The starting design was a helical minibinder of 64 residues, modelled against a nucleotidyltransferase domain-containing protein from Gemmatimonadota.

Target sequence: MEAVGTGGRRNVTASAPITGIEDRLLEKLTGVFFAYSDLDSVILFGSRATGTASPRSDIDLATRGILSRRRLGRLKLDLEDLDIPQRCDVVALEKVRHEPLKRHIKAVGVTIYRRARVRDRETGQR

Starting binder: SEEELIDELVRMLREKMGPELNEEAARRVLRQLIEETDSLRWIARNKALIVPLVAEHLRAMAAQ

In silico complex, binder last:
């Protein structure tokens, strides 16, 4: 079993490939996400979530948990500093009040990162 | 620019909605959406997605 923080590791093989994100790219992204204790989860949406992306398509991300504009800005900078050819666009889902867009993100989005919580880590130790 | 992008989106909304478009309301919604997403670039790349979603929002506002 591999490290927590990636989807689907416990009960299946590695997470099913997310259509627009290869494993190396996902690994680099989650390396950044791990540094943010206030980041609860990250949802991939846009063309990479709907299967219409090319390898060079941007990575559209919606975050949950980070409420500070300053902290969100820091996350955006850390993602920009990654040595990857794609650009990341980040939207804080809690800040989106446009209900049709929020519903769209939730409907097409694929959770690519979820921070493990203490309760989640108590895996049936008796 | 933001103003040029909003002007373009309003033109697309006018084409989609015709006389039911409340242009002042549309500009308010678009400015708010730009602020909430904090990504003018993403909106500019995704006009085909954004226009129907904003039209839906504007129609819902008009229906109360």
């Amino acid at each position: 079993m591999e490290a927590v923080g990636t989807g689907g590791r416990r009960n299946v093989t590695a997470s099913a490939p997310i259509t627009g994100i290869e494993d190396r790219l996902l690994e680099k992204l989650t390396g950044v996400f791990f540094a943010y204790s206030d980041l609860d989860s990250v949802i991939l949406f846009g063309s990479r979530a709907t299967g219409t992306a090319s390898p060079r398509s941007d990575i559209d991300l919606a975050t949950r948990g980070i409420l500070s504009r300053r902290r969100l800005g820091r996350l955006k900078l850390d993602l920009e500093d990654l040595d990857i050819p794609q650009r990341c666009d980040v939207v804080a889902l809690e800040k989106v009040r446009h209900e049709p867009l929020k519903r769209h993100i939730k409907a097409v989005g694929v959770t690519i990162y979820r921070r493990a919580r203490v309760r989640d880590r108590e895996t049936g130790q008796r | 620019s933001e103003e040029e992008l909003i002007d373009e989106l309003v033109r697309m909304l006018r084409e989609k909605m015709g006389p039911e478009l409340n242009e002042e309301a549309a500009r308010r919604v678009l400015r708010q959406l730009i602020e909430e997403t904090d990504s003018l670039r993403w909106i500019a790349r995704n006009k085909a997605l954004i226009v129907p979603l904003v039209a839906e929002h504007l129609r819902a506002m008009a229906a109360q």

Binder helices 2 and 4 lay against the target stretch from V96 to H104. Helix 3 set W42 against target F45, D89 and L101, and paired R41 and R45 with target D58 and D89. In a binder loop, D38 formed salt bridges to target R69 and K76.

All structures and binding outcomes here are computed predictions, with no affinity measurements behind them. Each step tested one mutation on the template, meaning the best design up to that point.

## Step 1: P52->S

Binder P52, in helix 4, had no lasting contact with the target. The P52->S form was predicted to grip more tightly and became the template. Serine made no lasting contact either, but binder L33 gained one with target L101, and binder D38 lost its bridge to R69. Replacing proline restores a backbone NH, which may have let the helix settle better.

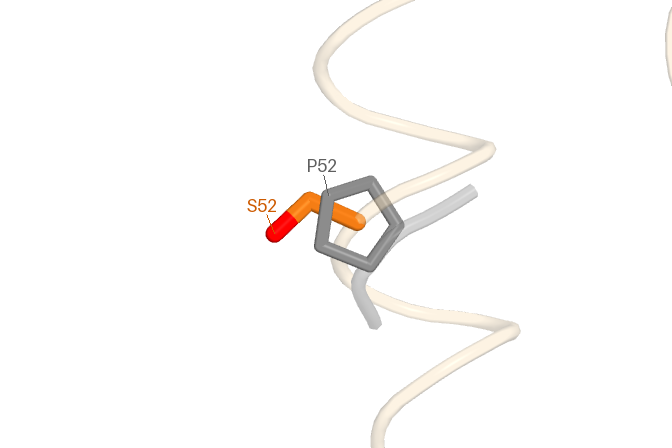
P52->S, with no target residue near enough to draw; close-ups show the old side chain in gray, the new one in orange and target residues in blue. In every panel, a dashed line is a polar contact in that particular model; a bond that most other predictions lack is treated as absent in the text.

## Step 2: Q32->W

Binder Q32, in helix 2, only grazed target R97. The modelled interface after Q32->W was plausibly much less stable. The binder could no longer be placed reliably, perhaps because this edge position had no room for an indole ring.

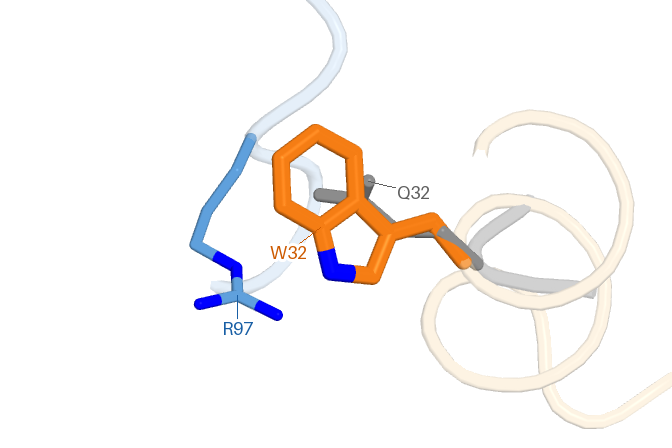
Q32->W beside target R97.

## Step 3: R41->Y

Binder R41, in helix 3, bridged to target D58 and D89 while lying against the like-charged R87. The predicted effect of R41->Y was unfavorable for binding. Tyrosine hydrogen-bonded to R87 and touched both it and D89, which apparently did not make up for the lost salt bridges.

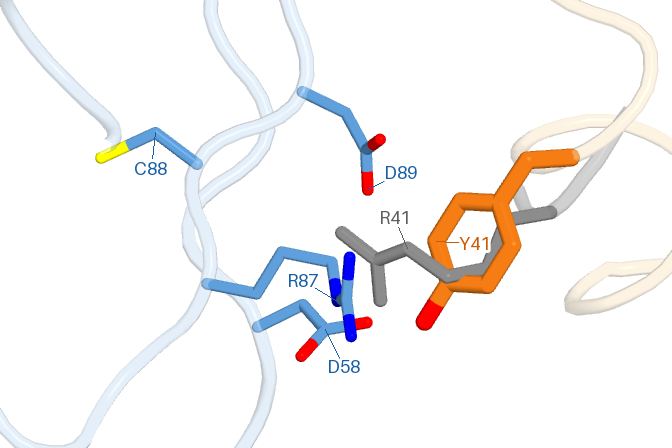
R41->Y with target D58, R87 and D89.

## Step 4: N46->R

Binder N46, in the loop after helix 3, brushed target D60. The N46->R form was predicted to hold the target less tightly. Arginine found no steady partner despite the nearby acid, and may have suited the turn less well than asparagine.

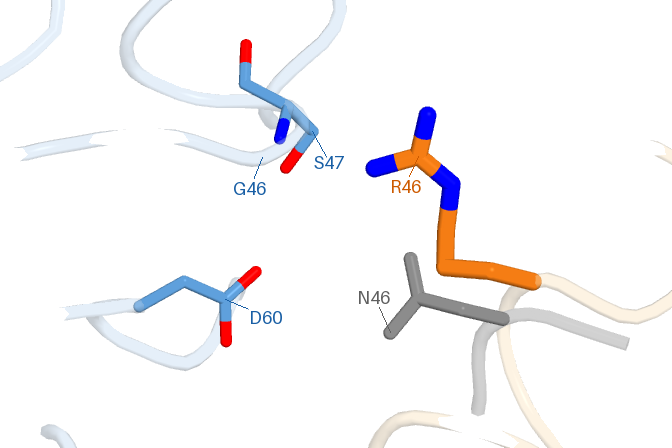
N46->R near target G46, S47 and D60.

## Step 5: Q32->N

This step returned to binder Q32 and its faint contact with target R97. After Q32->N the computed interface was plausibly more stable, and the mutation joined S52 in the template. Asparagine had no persistent target contact, so the contacts did not explain the gain. Together with step 2, it suggested that a small side chain suited this position.

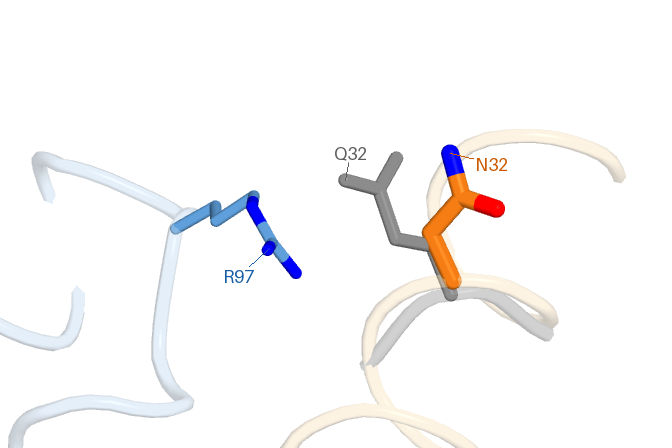
Q32->N beside target R97.

## Step 6: T37->I

Binder T37, at the end of helix 2, rested on target V91. T37->I came out strongly unfavorable for predicted binding and left no dependable model of the complex. Although valine is a nonpolar partner, isoleucine may have been too large, or the threonine hydroxyl may have been needed to finish the helix.

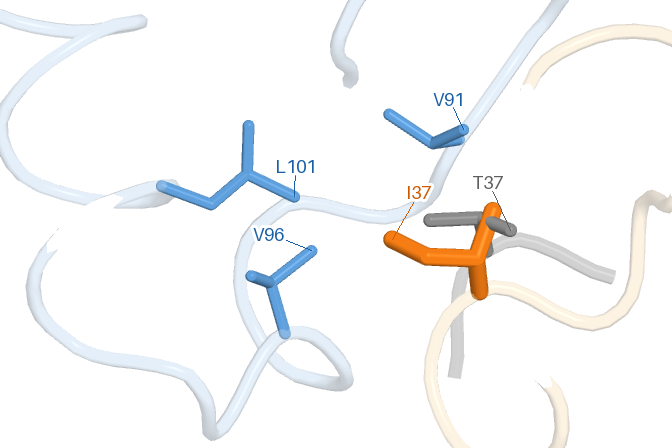
T37->I with target V91, V96 and L101.

## Step 7: D38->E

In the template, binder loop residue D38 formed a salt bridge with target K76. The D38->E form had a weaker predicted grip. Glutamate paired with target R69 and K95 instead. The extra methylene seemed to carry the charge away from K76, so the length of the acid probably mattered.

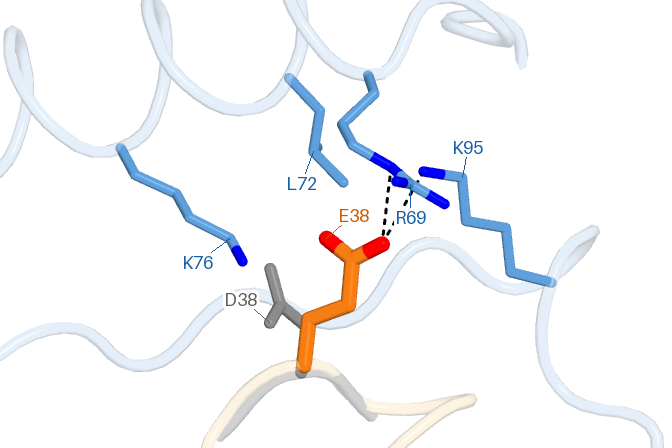
D38->E among target R69, K76 and K95.

## Step 8: V29->L

Binder V29, in helix 2, made marginal contact with target H98. The interface modelled after V29->L was plausibly less stable. Leucine reached H98 no better, and binder E56 lost the contact it had in the template with target P100. The larger side chain may have nudged helix 4.

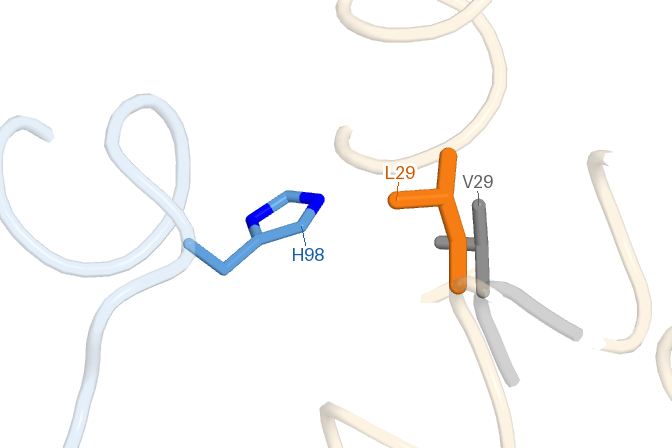
V29->L near target H98.

## Step 9: R41->D

This mutation reversed the charge of binder R41, the partner of target D58 and D89 and neighbor of R87. Its computed effect on binding was highly unfavorable. Aspartate only skimmed R87, and binder R45 now lay against that like-charged residue. The series fitted a need for positive charge facing the two target acids: neutral tyrosine did worse than arginine, and an acid did much worse.

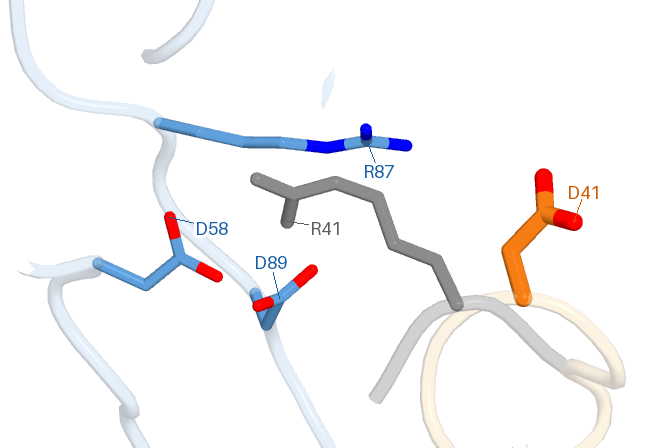
R41->D with target D58, R87 and D89.

## Step 10: E36->H

Binder E36, in helix 2, lay along target V96 and R97 and hydrogen-bonded to the backbone of R97 and H98. The E36->H form was predicted to grip far less tightly, and its placement on the target was uncertain. A carboxylate can accept hydrogen bonds from consecutive backbone NH groups, an arrangement that histidine probably could not reproduce.

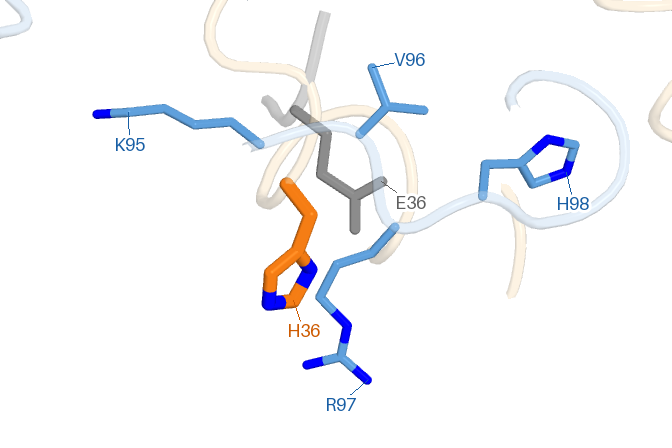
E36->H at the target segment from K95 to H98.

## Step 11: W42->E

Binder W42, in helix 3, sat against target F45, D89 and L101. After W42->E the predicted interface was plausibly far less stable, with no trustworthy binding arrangement. The mutation removed a broad nonpolar surface and would have put a negative charge near target D60 and D89. Both changes were likely costly.

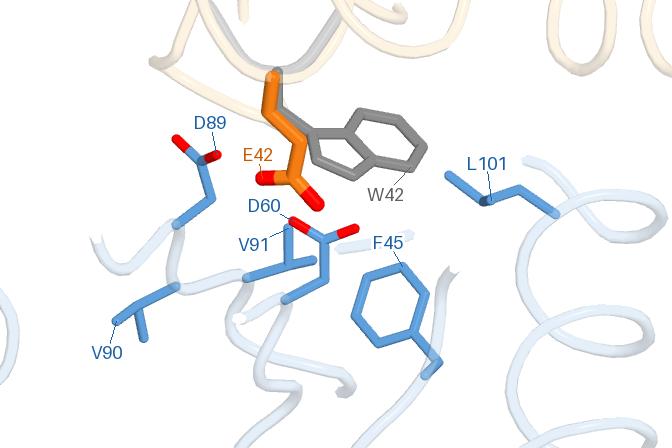
W42->E, overlaid on the template's pose, with target F45, D60, D89, V91 and L101.

## Step 12: L53->M

Binder L53, in helix 4, nestled against target P100, L101 and H104. L53->M was predicted to be very unfavorable for binding, and the complex could not be modelled with confidence. Methionine is also hydrophobic, so the patch seemed to depend on leucine's compact, branched shape.

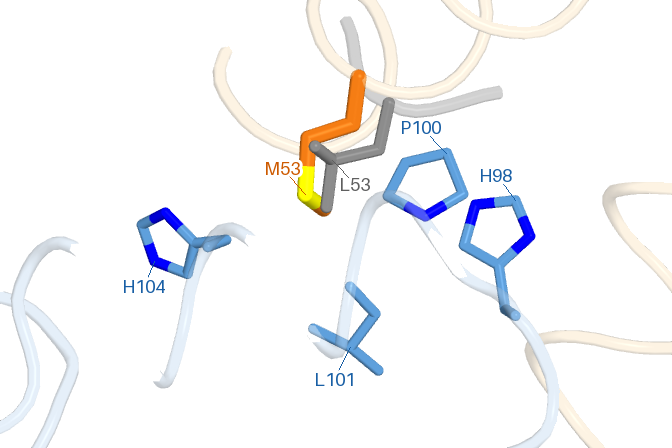
L53->M with target H98, P100, L101 and H104.

## Step 13: L33->M

Binder L33, in helix 2, touched target H98 and L101. The L33->M form was expected to hold the target much less tightly. Methionine reached the same two residues, so the contacts left the loss unexplained. Its greater flexibility or a poorer fit within the binder may have been responsible.

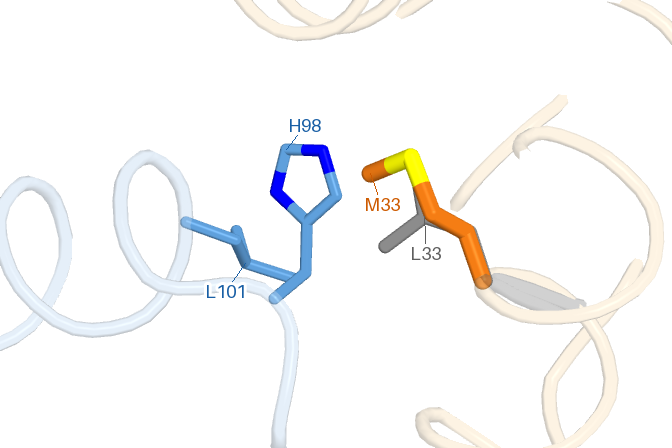
L33->M against target H98 and L101.

## Step 14: H57->N

Binder H57, in helix 4, leaned on target H98 and hydrogen-bonded to it. The computed interface after H57->N was plausibly about as stable as before, and the template kept H57. Asparagine traded the H98 interactions for contact with target P100, while binder E56 lost its own contact with P100. The hydrogen bond therefore looked dispensable.

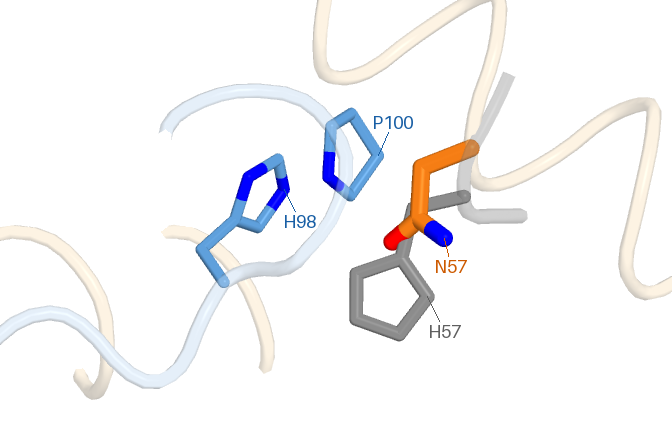
H57->N with target H98 and P100.

## Step 15: L49->E

Binder L49, in helix 4, lay against target H104. For predicted binding, L49->E was sharply unfavorable, and no convincing pose emerged. Leucine probably covered the histidine ring and extended the nonpolar face formed with binder L53, where a carboxylate would be costly to shield from water.

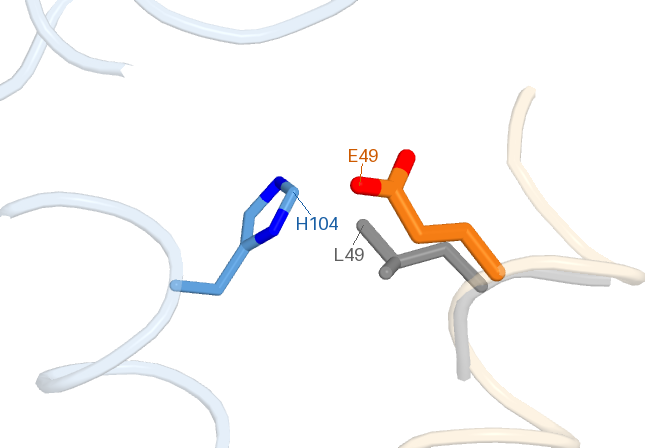
L49->E beside target H104.

## Step 16: E36->D

This mutation shortened binder E36, which touched target V96 and R97 and bonded to the backbone of R97 and H98. The E36->D form gripped less tightly in the prediction. Aspartate kept the backbone bonds and the R97 contact, and both it and binder E35 formed salt bridges to R97, but the V96 contact disappeared. The loss was milder than with histidine, suggesting that the carboxylate mattered most and glutamate's length improved the fit.

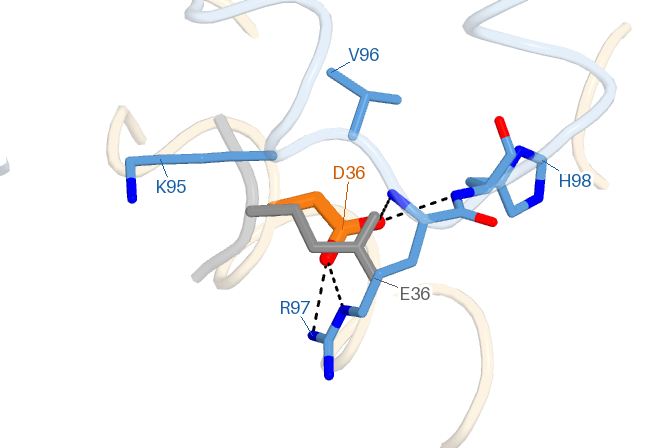
E36->D with target K95, V96, R97 and H98.

## Step 17: D38->G

Here binder D38, the salt-bridge partner of target K76, lost its side chain. The modelled interface after D38->G was plausibly much less stable. Glycine kept only a glancing contact with K76. Besides removing the charge pair, it may have loosened the loop leading into helix 3.

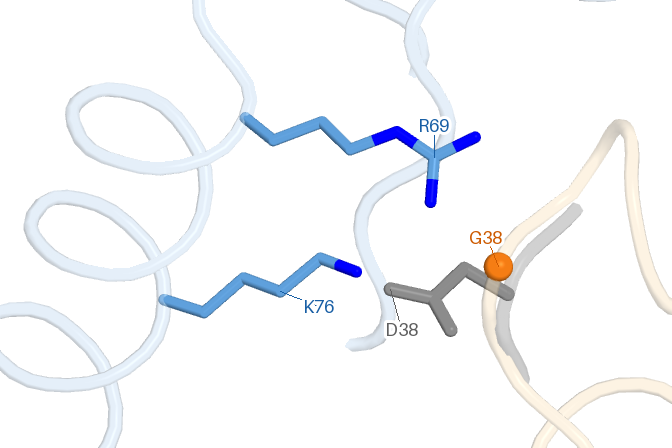
D38->G near target R69 and K76.

## Step 18: D38->Y

Tyrosine was next to replace binder D38 opposite target K76. The predicted effect on binding was severely unfavorable, and the binder had no well-defined position. Both uncharged replacements, small and large, had fared worse than glutamate, which pointed to a need for negative charge, best delivered by aspartate.

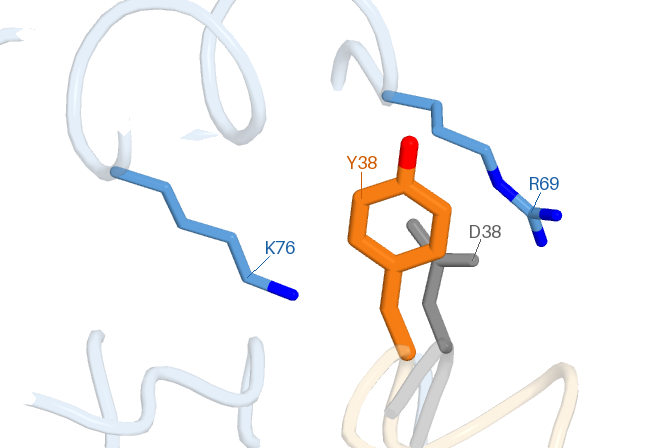
D38->Y near target R69 and K76.

## Step 19: H57->K

Binder H57 still had its contact and hydrogen bond with target H98. The H57->K form was predicted to grip far more tightly and became the template. Lysine lay against both H98 and P100 without that hydrogen bond, while binder L53 lost contact with target H104. Histidine and asparagine had each touched only one of the pair in the template's setting, so the long aliphatic stem may have helped by spanning both.

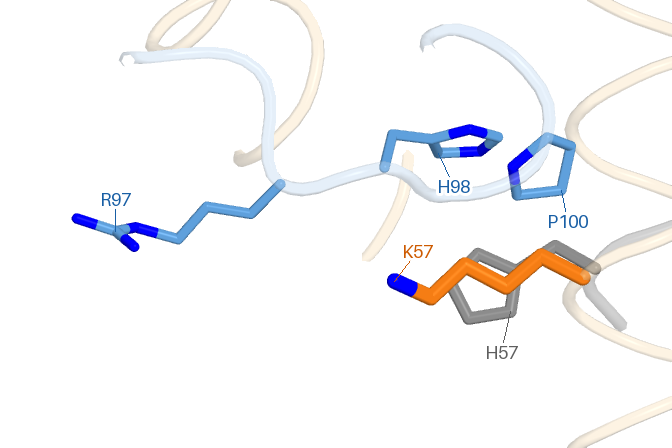
H57->K with target R97, H98 and P100.

## The resulting design

The best design carried P52->S, Q32->N and H57->K. Its predicted binding was far better than that of the start, and its interface was modelled with confidence.

Final binder: SEEELIDELVRMLREKMGPELNEEAARRVLRNLIEETDSLRWIARNKALIVSLVAEKLRAMAAQ

Compared with the starting model, binder W42 had an added hydrogen bond to target D60, and binder E56 touched P100 and formed a salt bridge with R103.

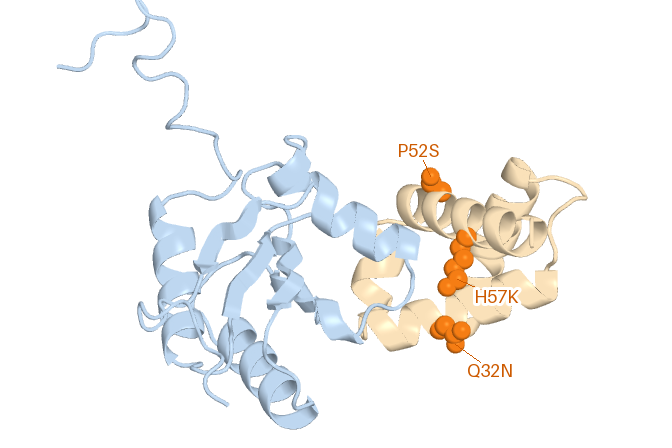
The whole final complex, with the target in pale blue, the binder in pale orange and side chains that differ from the start as orange spheres.

## What the target wants

The predictions favored a closely fitted nonpolar center: binder W42 against target F45 and L101, L33 against H98, L53 against P100 and L101, and L49 against H104. Acids at 42 or 49 were very costly, as was methionine at 33 or 53. Beside target V91, binder T37 was much preferred to isoleucine.

Around that center, the predictions favored specific charges at specific lengths. Binder position 36 did best with glutamate reaching the backbone of target R97 and H98, position 38 with aspartate facing K76, and position 41 with arginine facing D58 and D89. Binder R45 also paired with D58 but was never varied. Shortening E36 or lengthening D38 was unfavorable even though new salt bridges appeared, and removing or reversing these three charges was also unfavorable.

At the margins, the predictions favored lysine at binder position 57 across target H98 and P100, the small asparagine at 32, and serine over proline at 52. They argued against larger side chains at 29, 32 and 46, where the added bulk brought no new steady contact.